# A minibinder on the loops of a DinB-like protein

The surface that this binder covered was mostly loop: a proline-rich stretch with exposed hydrophobic and charged side chains, a shorter polar loop, and a few aromatic residues from the helices. It belonged to a DinB-like domain-containing protein from Bacteroidota.

Target sequence: MESTFEADLWNQFGASVEMLENAISICPDEFWNTEERFWYSAFHCIFFLDYYLSSQPKDFVPPIPFDFSEFEDRMPERVYTKTEILAYLSHCKQKSHDLFQDMNPEKLQNRWINESGSMNYSIFEILIYNLRHVQHHAAQLNLLLRQNTNDAPEWVFRVGEK

Starting binder, 69 residues: RSREDEEDERRAKEALARTQAIQYAIWEILKEMPKSDPRYPGYERLLEAASEDVKRNARVLQSYIPFPR

A model of the two together, with the target as the first chain:
Amino acid sequence: MESTFEADLWNQFGASVEMLENAISICPDEFWNTEERFWYSAFHCIFFLDYYLSSQPKDFVPPIPFDFSEFEDRMPERVYTKTEILAYLSHCKQKSHDLFQDMNPEKLQNRWINESGSMNYSIFEILIYNLRHVQHHAAQLNLLLRQNTNDAPEWVFRVGEK
Amino acid sequence: RSREDEEDERRAKEALARTQAIQYAIWEILKEMPKSDPRYPGYERLLEAASEDVKRNARVLQSYIPFPR
Repeated sequence: MESTFEADLWNQFGASVEMLENAISICPDEFWNTEERFWYSAFHCIFFLDYYLSSQPKDFVPPIPFDFSEFEDRMPERVYTKTEILAYLSHCKQKSHDLFQDMNPEKLQNRWINESGSMNYSIFEILIYNLRHVQHHAAQLNLLLRQNTNDAPEWVFRVGEK
Repeated sequence: RSREDEEDERRAKEALARTQAIQYAIWEILKEMPKSDPRYPGYERLLEAASEDVKRNARVLQSYIPFPR
């Protein structure tokens, strides 16, 4: 069967998001809020996953109750629980699934331009950028888990596969 | 960046923080309120208005950030 660019991209984009979800899910409660700040690295990753998924980035707002701290050089006002973070990730998973369900080659060529204009990418490129950023932080989370908990999630080859 | 730009950015951060505090307070009320409560639709409209204020202030802040991470 023939694959399309958007289907191949989804298989790998969704796999990176699943890698992130798996890392968050297996994090023991006692390691969530330590000086290693696992919760914060997870939040940071999800915030930008959400931002780069927004076709209108100038209108971007994270879902309540999440902070705009990542646009500012500061920590969020409070620690987010694992339940809250997984809910935010679920929001992003649905957002990405809906985006890819409606994707075609013409839409991949549309522009993604942030408010300042400093980022000016095609939708295809910002999706690759986003995938790279998610996998980068998922790898950092995996390292923290291996070093501190003797556990790490299995590799995800394609979205929905083990 | 000029001193004027730094001051404008600070004001944008303060405005965003203020409107987010209002938004969060309304959201906390709604979280504990049953949807059958006759006040629920009124608080929903207040949350929508606060959320629009947050969006406007977030856009202003974004204009001072050349490269978000």

The binder's first helix lay against the target's Ile64, Pro65, Phe68 and Glu72. Its second helix shared the target's Phe68 and reached Lys58, Asp59 and Glu115, while its C-terminal tail ran past the target's Ser116 and Met119 to Phe48 and Tyr51.

All structures and binding outcomes here were computed, and none was measured. Each candidate was compared with the template, meaning the best design up to that point. Substituted residues were always the binder's, and because they changed in pairs, the explanations are inferences.

## The second helix and its neighbours

The first candidate had serine in place of Arg59 and proline in place of Ser63. Arg59 had formed a salt bridge with the target's Asp59 and a hydrogen bond to its Lys58 backbone, while Ser63 had grazed target Glu115 and Ser116. Predicted affinity fell steeply, and no reliable binding arrangement emerged. Losing the charge pair could explain this, as could proline, which lacks the amide hydrogen that a helix needs.

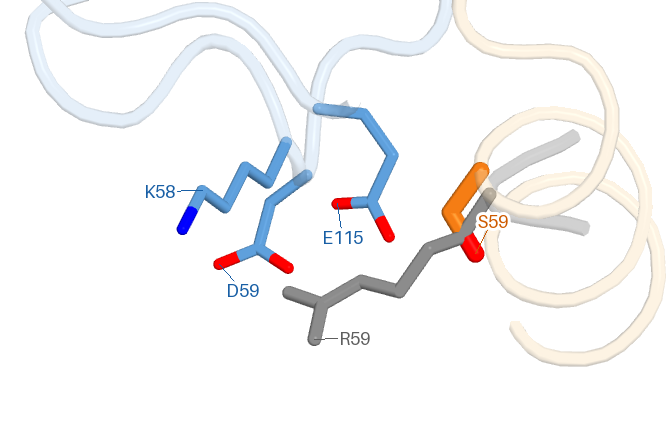
Serine (orange) in place of Arg59 (gray), with target Lys58, Asp59 and Glu115 (blue). Only one of the repeated predictions is pictured each time, with dashes for its possible hydrogen bonds; the text follows the consensus of the predictions, so the two can differ.

Methionine in place of Leu47 came with asparagine in place of Ser63. Both original residues had been peripheral, Leu47 just reaching the target's Ile64. The calculation strongly disfavored the pair and left the binder's position uncertain. Such faint contacts did not explain so large a loss.

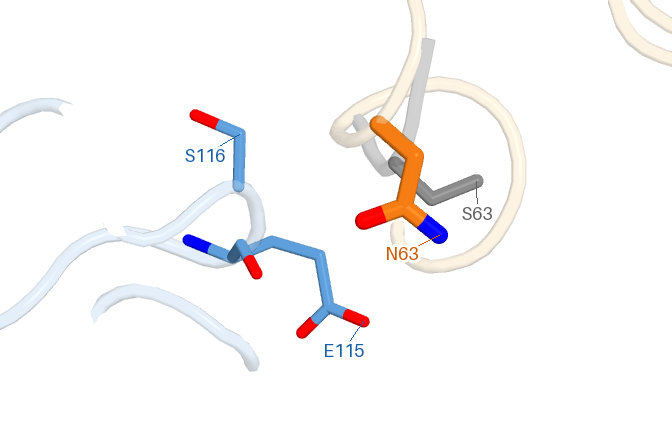
Asparagine in place of Ser63, with target Glu115 and Ser116.

Next came isoleucine in place of Leu16, which had rested on the target's Phe68, and phenylalanine in place of Lys55, which had rested on its Val61. Computed binding went down sharply, with no dependable placement. Isoleucine branches close to the backbone and may have fitted poorly, while phenylalanine removed a positive charge near the target's Asp59.

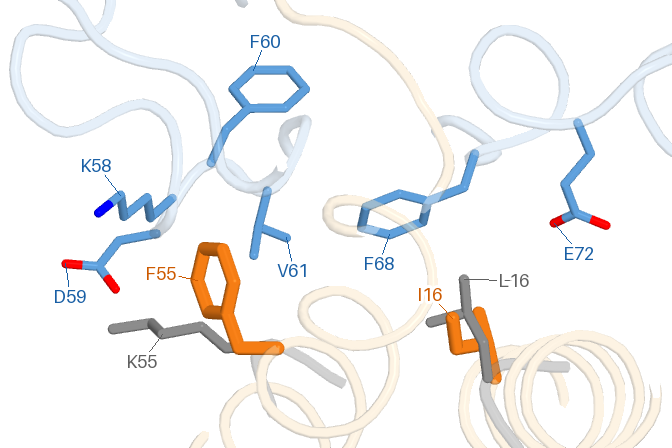
Phenylalanine in place of Lys55 and isoleucine in place of Leu16, with target Asp59, Val61 and Phe68.

## The tail and the helix leading into it

One candidate carried leucine in place of Ala58 and leucine in place of Pro66. Ala58 had sat against the target's Phe68, and the Pro66 backbone had hydrogen-bonded to target Ser116 and Ser118. These substitutions were predicted to destabilize the complex greatly, leaving its geometry unresolved. An alanine at an interface often marks a tight space, which leucine may have overfilled.

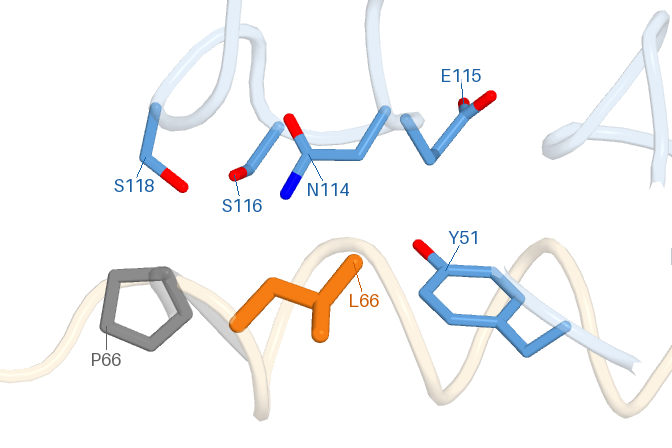
Leucine in place of Pro66, with target Asn114, Ser116 and Ser118.

Glutamate in place of Arg59, the salt-bridge residue, was paired with methionine in place of Pro68, which had nestled among the target's Phe48, Tyr51, Phe71 and Met119. The modelled interface deteriorated badly, and no trustworthy contacts could be read. Glutamate probably repelled the target's Asp59, and methionine may have loosened the tail.

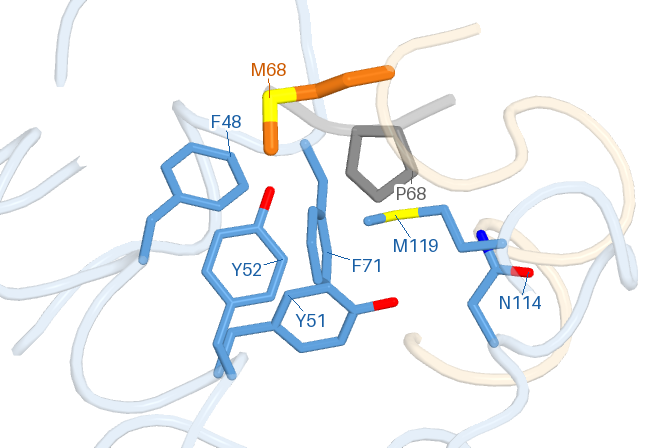
Methionine in place of Pro68, with target Phe48, Tyr51, Phe71 and Met119.

Proline in place of Lys55 accompanied lysine in place of Arg69. Lys55 had contacted the target's Val61, whereas Arg69 had only brushed its His44, Phe48, Tyr52 and His133. Predicted affinity fell a long way, and the docking became doubtful. A proline within a helix seemed a likelier cause than a conservative exchange at the chain's end, though neither was tested alone.

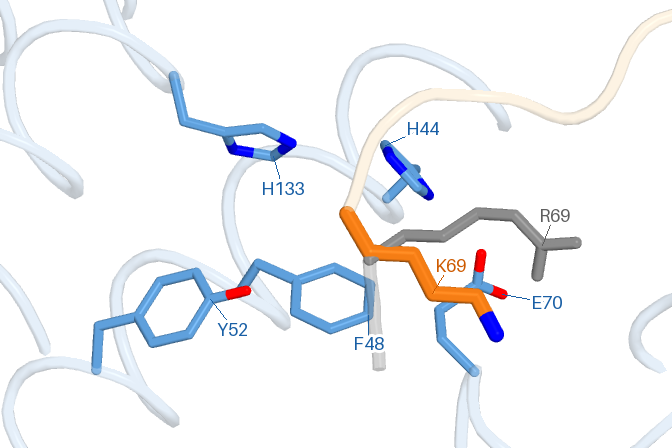
Lysine in place of Arg69, with target His44, Phe48, Tyr52 and His133.

Another candidate put methionine in place of Lys55 and tyrosine in place of Leu61, which had lain against the target's Val61 and Glu72 respectively. It was heavily disfavored by the calculation, which found no convincing fit. The missing positive charge or the bulk of the new ring could have been responsible.

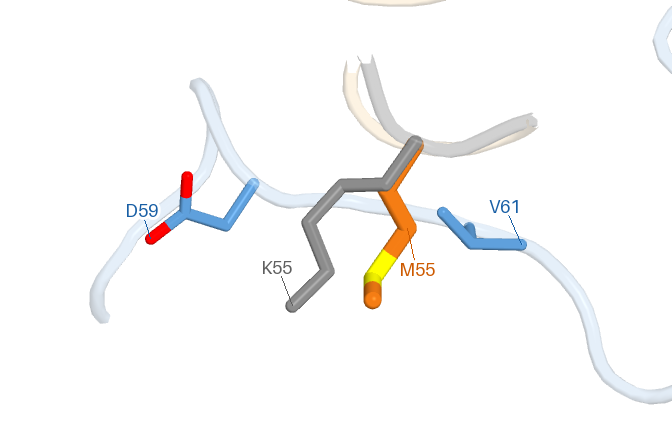
Methionine in place of Lys55, with target Asp59 and Val61.

Histidine in place of Leu47, at the fringe of the target's Ile64, was combined with aspartate in place of Phe67, which had leaned on its Met119. Computed binding went down drastically, and the binder had no well-defined seat. Both substitutions made hydrophobic positions polar, and a carboxylate was probably a poor partner for methionine.

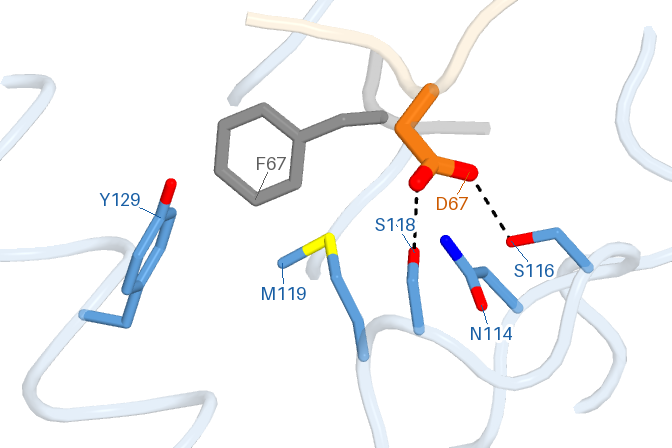
Aspartate in place of Phe67, with target Ser118, Met119 and Tyr129.

Alanine in place of Leu61 and valine in place of Ile65 shortened side chains that had touched the target's Glu72 and Phe71 respectively. Predicted affinity fell. Ala61 made no consistent contact, although Val65 kept both the packing against target Phe71 and a backbone hydrogen bond to target Ser116. The binder's Gln62 gained a hydrogen bond to the target's Phe60 backbone, while binder Pro66 lost its bond to target Ser116. Reduced packing plausibly outweighed the gain.

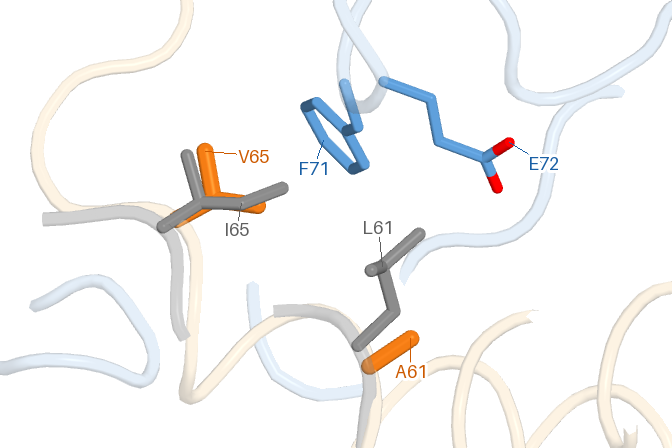
Valine in place of Ile65 and alanine in place of Leu61, with target Phe71 and Glu72.

## The first helix and the flanking contacts

Tyrosine in place of Gln23, a neighbour of the target's Ile64, was tried with glutamine in place of Phe67, the partner of its Met119. The modelled interface deteriorated. Tyr23 still met target Ile64, but Gln67 gave up target Met119 and only skimmed Ser118 beside it. The binder's Gln20 picked up target Asp67, while its Arg59 and Pro66 lost hydrogen bonds to target Lys58 and Ser116 respectively. A less secure tail was one likely cause.

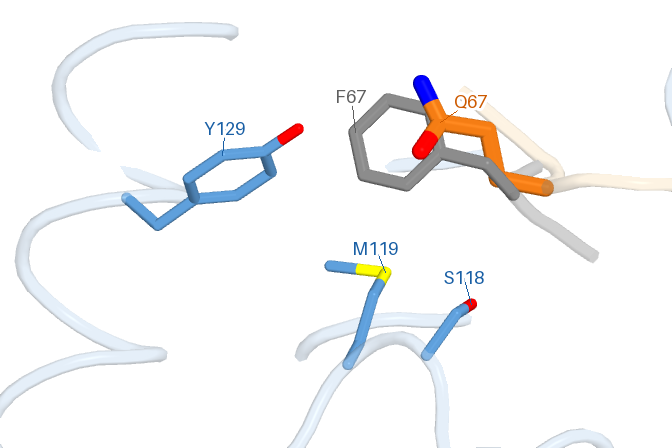
Glutamine in place of Phe67, with target Ser118, Met119 and Tyr129.

The following candidate had isoleucine in place of Gln20, which had touched the target's Phe68, and aspartate in place of Arg59, which had paired with its Asp59. It was predicted to destabilize the complex severely, and the binding mode could not be trusted. Like the earlier serine and glutamate, aspartate could not supply the salt bridge, which suggested a shared cause.

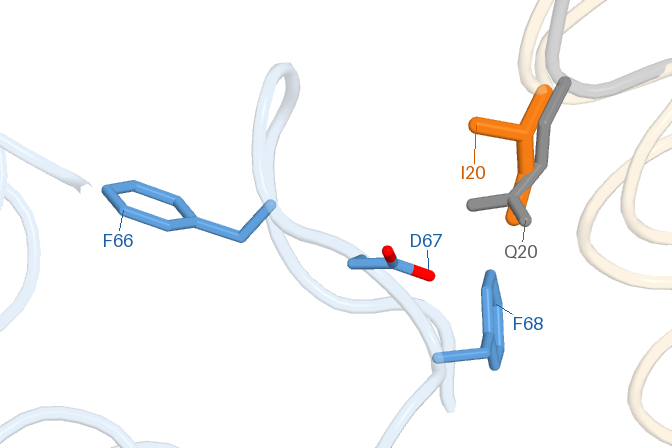
Isoleucine in place of Gln20, with target Phe66, Asp67 and Phe68.

Methionine in place of Gln20 and isoleucine in place of Lys55 changed the residues facing the target's Phe68 and Val61. Computed binding went far down, without a credible bound arrangement. Hydrophobic neighbours apparently did not make these good hydrophobic positions. Glutamine and lysine can pack with their carbon stems while keeping their polar tips in water.

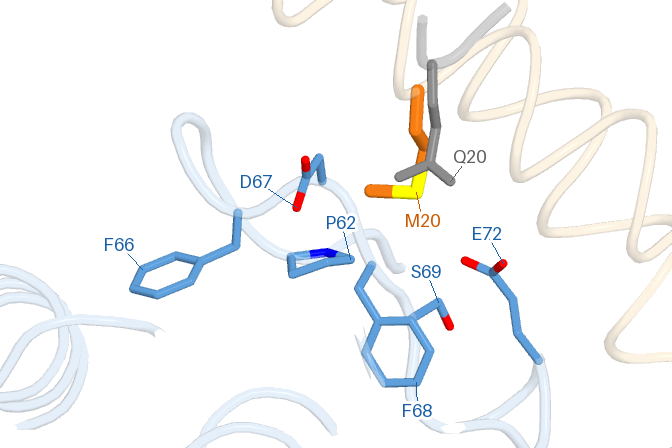
Methionine in place of Gln20, with target Pro62, Phe66, Asp67 and Phe68.

Arginine in place of Gln62 was joined by arginine in place of Pro68. Gln62 had fitted against the target's Phe71 and Glu115, and Pro68 against the aromatic patch around its Phe48. The calculation disfavored this candidate by a wide margin and could not place it with any certainty. Long, charged side chains may have been hard to accommodate in those spaces.

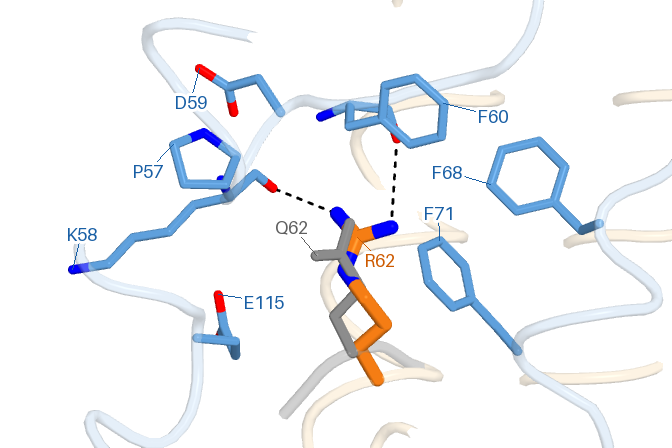
Arginine in place of Gln62, with target Pro57, Lys58, Phe71 and Glu115.

Histidine in place of Leu47 appeared again, now with tyrosine in place of Phe67. Leu47 had just reached the target's Ile64, and Phe67 had covered its Met119. The modelled interface deteriorated greatly, and the binder's placement was unreliable. The histidine, shared with an earlier disfavored candidate, may have disturbed the binder's own packing, although tyrosine's added hydroxyl could not be ruled out.

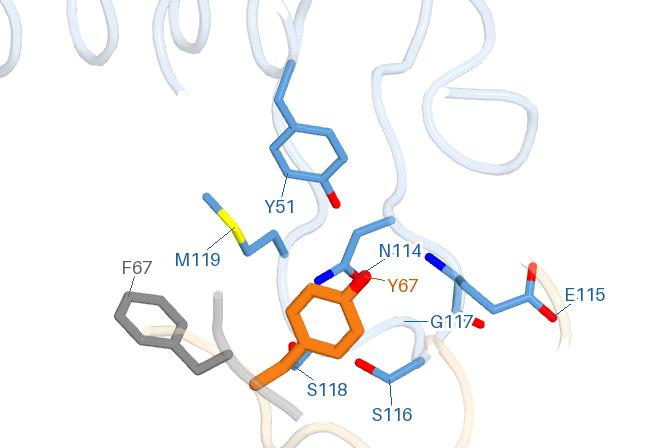
Tyrosine in place of Phe67, with target Ser116, Ser118 and Met119.

Arginine in place of Gln20 came with lysine in place of Ser63. Gln20 had lain on the target's Phe68, and Ser63 at the edge of its Glu115 and Ser116. Predicted affinity rose, and this candidate became the template. Arg20 kept the contact with target Phe68 and hydrogen-bonded to the target's backbone at Pro62 and Phe66, while Lys63 remained peripheral. The binder's Gln62 gained a bond to the target's Pro57 backbone, though binder Pro66 lost its bond to target Ser116 and binder Pro68 left target Phe71. Arginine's reach toward the loop's carbonyl oxygens offered a likely explanation, but attraction between Lys63 and target Glu115 may also have helped.

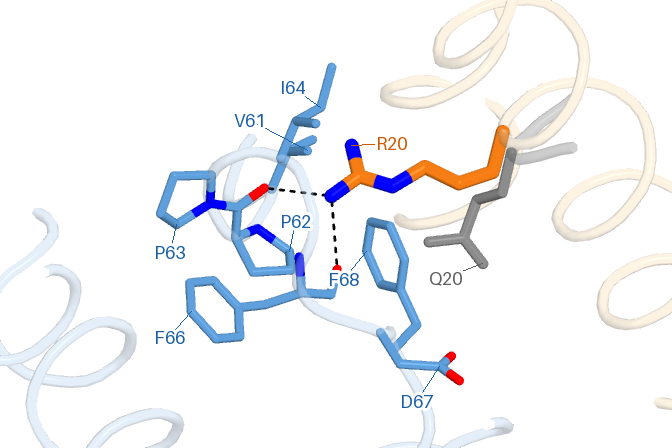
Arginine in place of Gln20, with target Pro62, Phe66 and Phe68.

On that template, isoleucine in place of Tyr24 was combined with threonine in place of Pro66. Tyr24 had lain across the target's Ile64 and Pro65 and hydrogen-bonded to its backbone at Pro65 and Phe66, whereas binder Pro66 no longer had a lasting contact. The calculation favored the pair, and both were carried forward. Ile24 touched only target Ile64, Thr66 found no regular partner, and the binder's Arg20 gained packing against target Ile64. The smaller residue at position 24 may have let Arg20 settle closer to the loop, but with hydrogen bonds lost, the contacts only partly explained the gain.

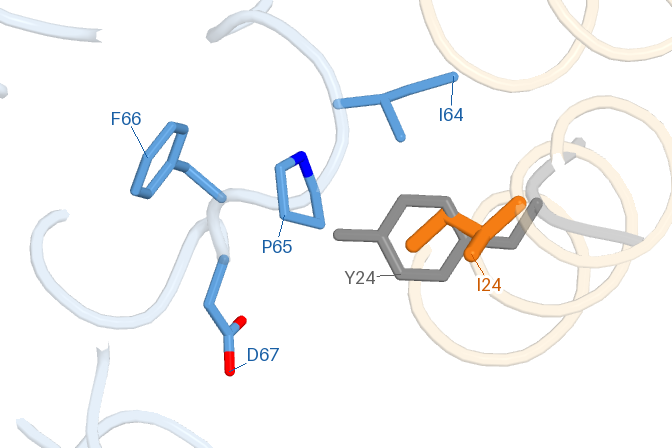
Isoleucine in place of Tyr24, with target Ile64, Pro65 and Phe66.

Histidine in place of Lys63 and asparagine in place of Ile65 changed residues that by then rested against the target's Glu115 and Phe71 respectively. Computed binding went down steeply. His63 only grazed target Glu115 and Ser116, Asn65 stayed on target Phe71 and added a hydrogen bond to its backbone, and the binder's Lys55 left target Val61. The new bond probably could not repay the loss of a positive charge beside glutamate and a hydrophobic side chain beside an aromatic ring.

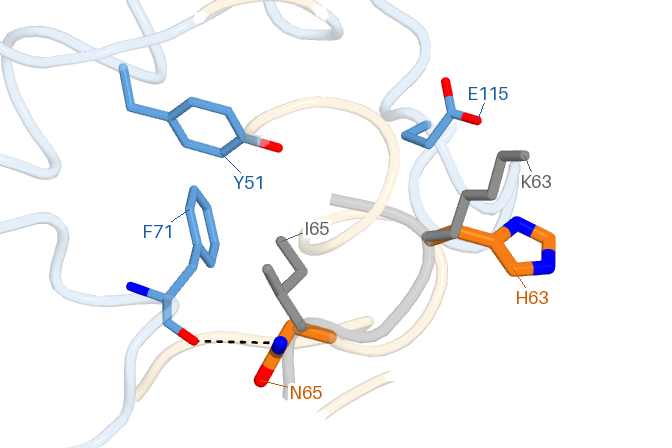
Asparagine in place of Ile65 and histidine in place of Lys63, with target Tyr51, Phe71 and Glu115.

## The whole interface

The best design carried Arg20, Ile24, Lys63 and Thr66. Its predicted affinity was far above that of the starting binder, and its interface was modelled with confidence.

Final binder: RSREDEEDERRAKEALARTRAIQIAIWEILKEMPKSDPRYPGYERLLEAASEDVKRNARVLQKYITFPR

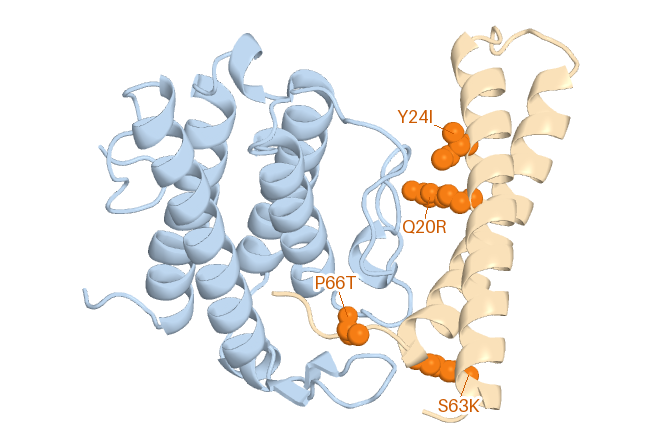
The final complex, with the target pale blue, the binder pale orange and the substituted side chains as orange spheres.

On the binder's first helix, the predictions favored arginine at position 20, bonding to the target's backbone at Pro62, Pro63 and Phe66, together with a compact hydrophobic residue at 24. The binder's Gln23, Ile24 and Trp27 covered target Ile64, while binder Leu16, Val54 and a small Ala58 surrounded target Phe68.

On the second helix, they favored long, positive side chains at 55, 59 and 63, facing the target's Asp59 and Glu115, with leucine at 61 and glutamine at 62. In the tail, they favored nonpolar Ile65, Phe67 and Pro68 against the target's Phe71, Met119 and Phe48 respectively, and tolerated threonine at 66.

The calculations argued against prolines in the second helix, acidic residues at binder position 59, purely hydrophobic ones at 20 or 55, added bulk at 58, and more polar ones at 47, 65 or 67. Each of these preferences rested on paired substitutions, so none was established for a single position alone.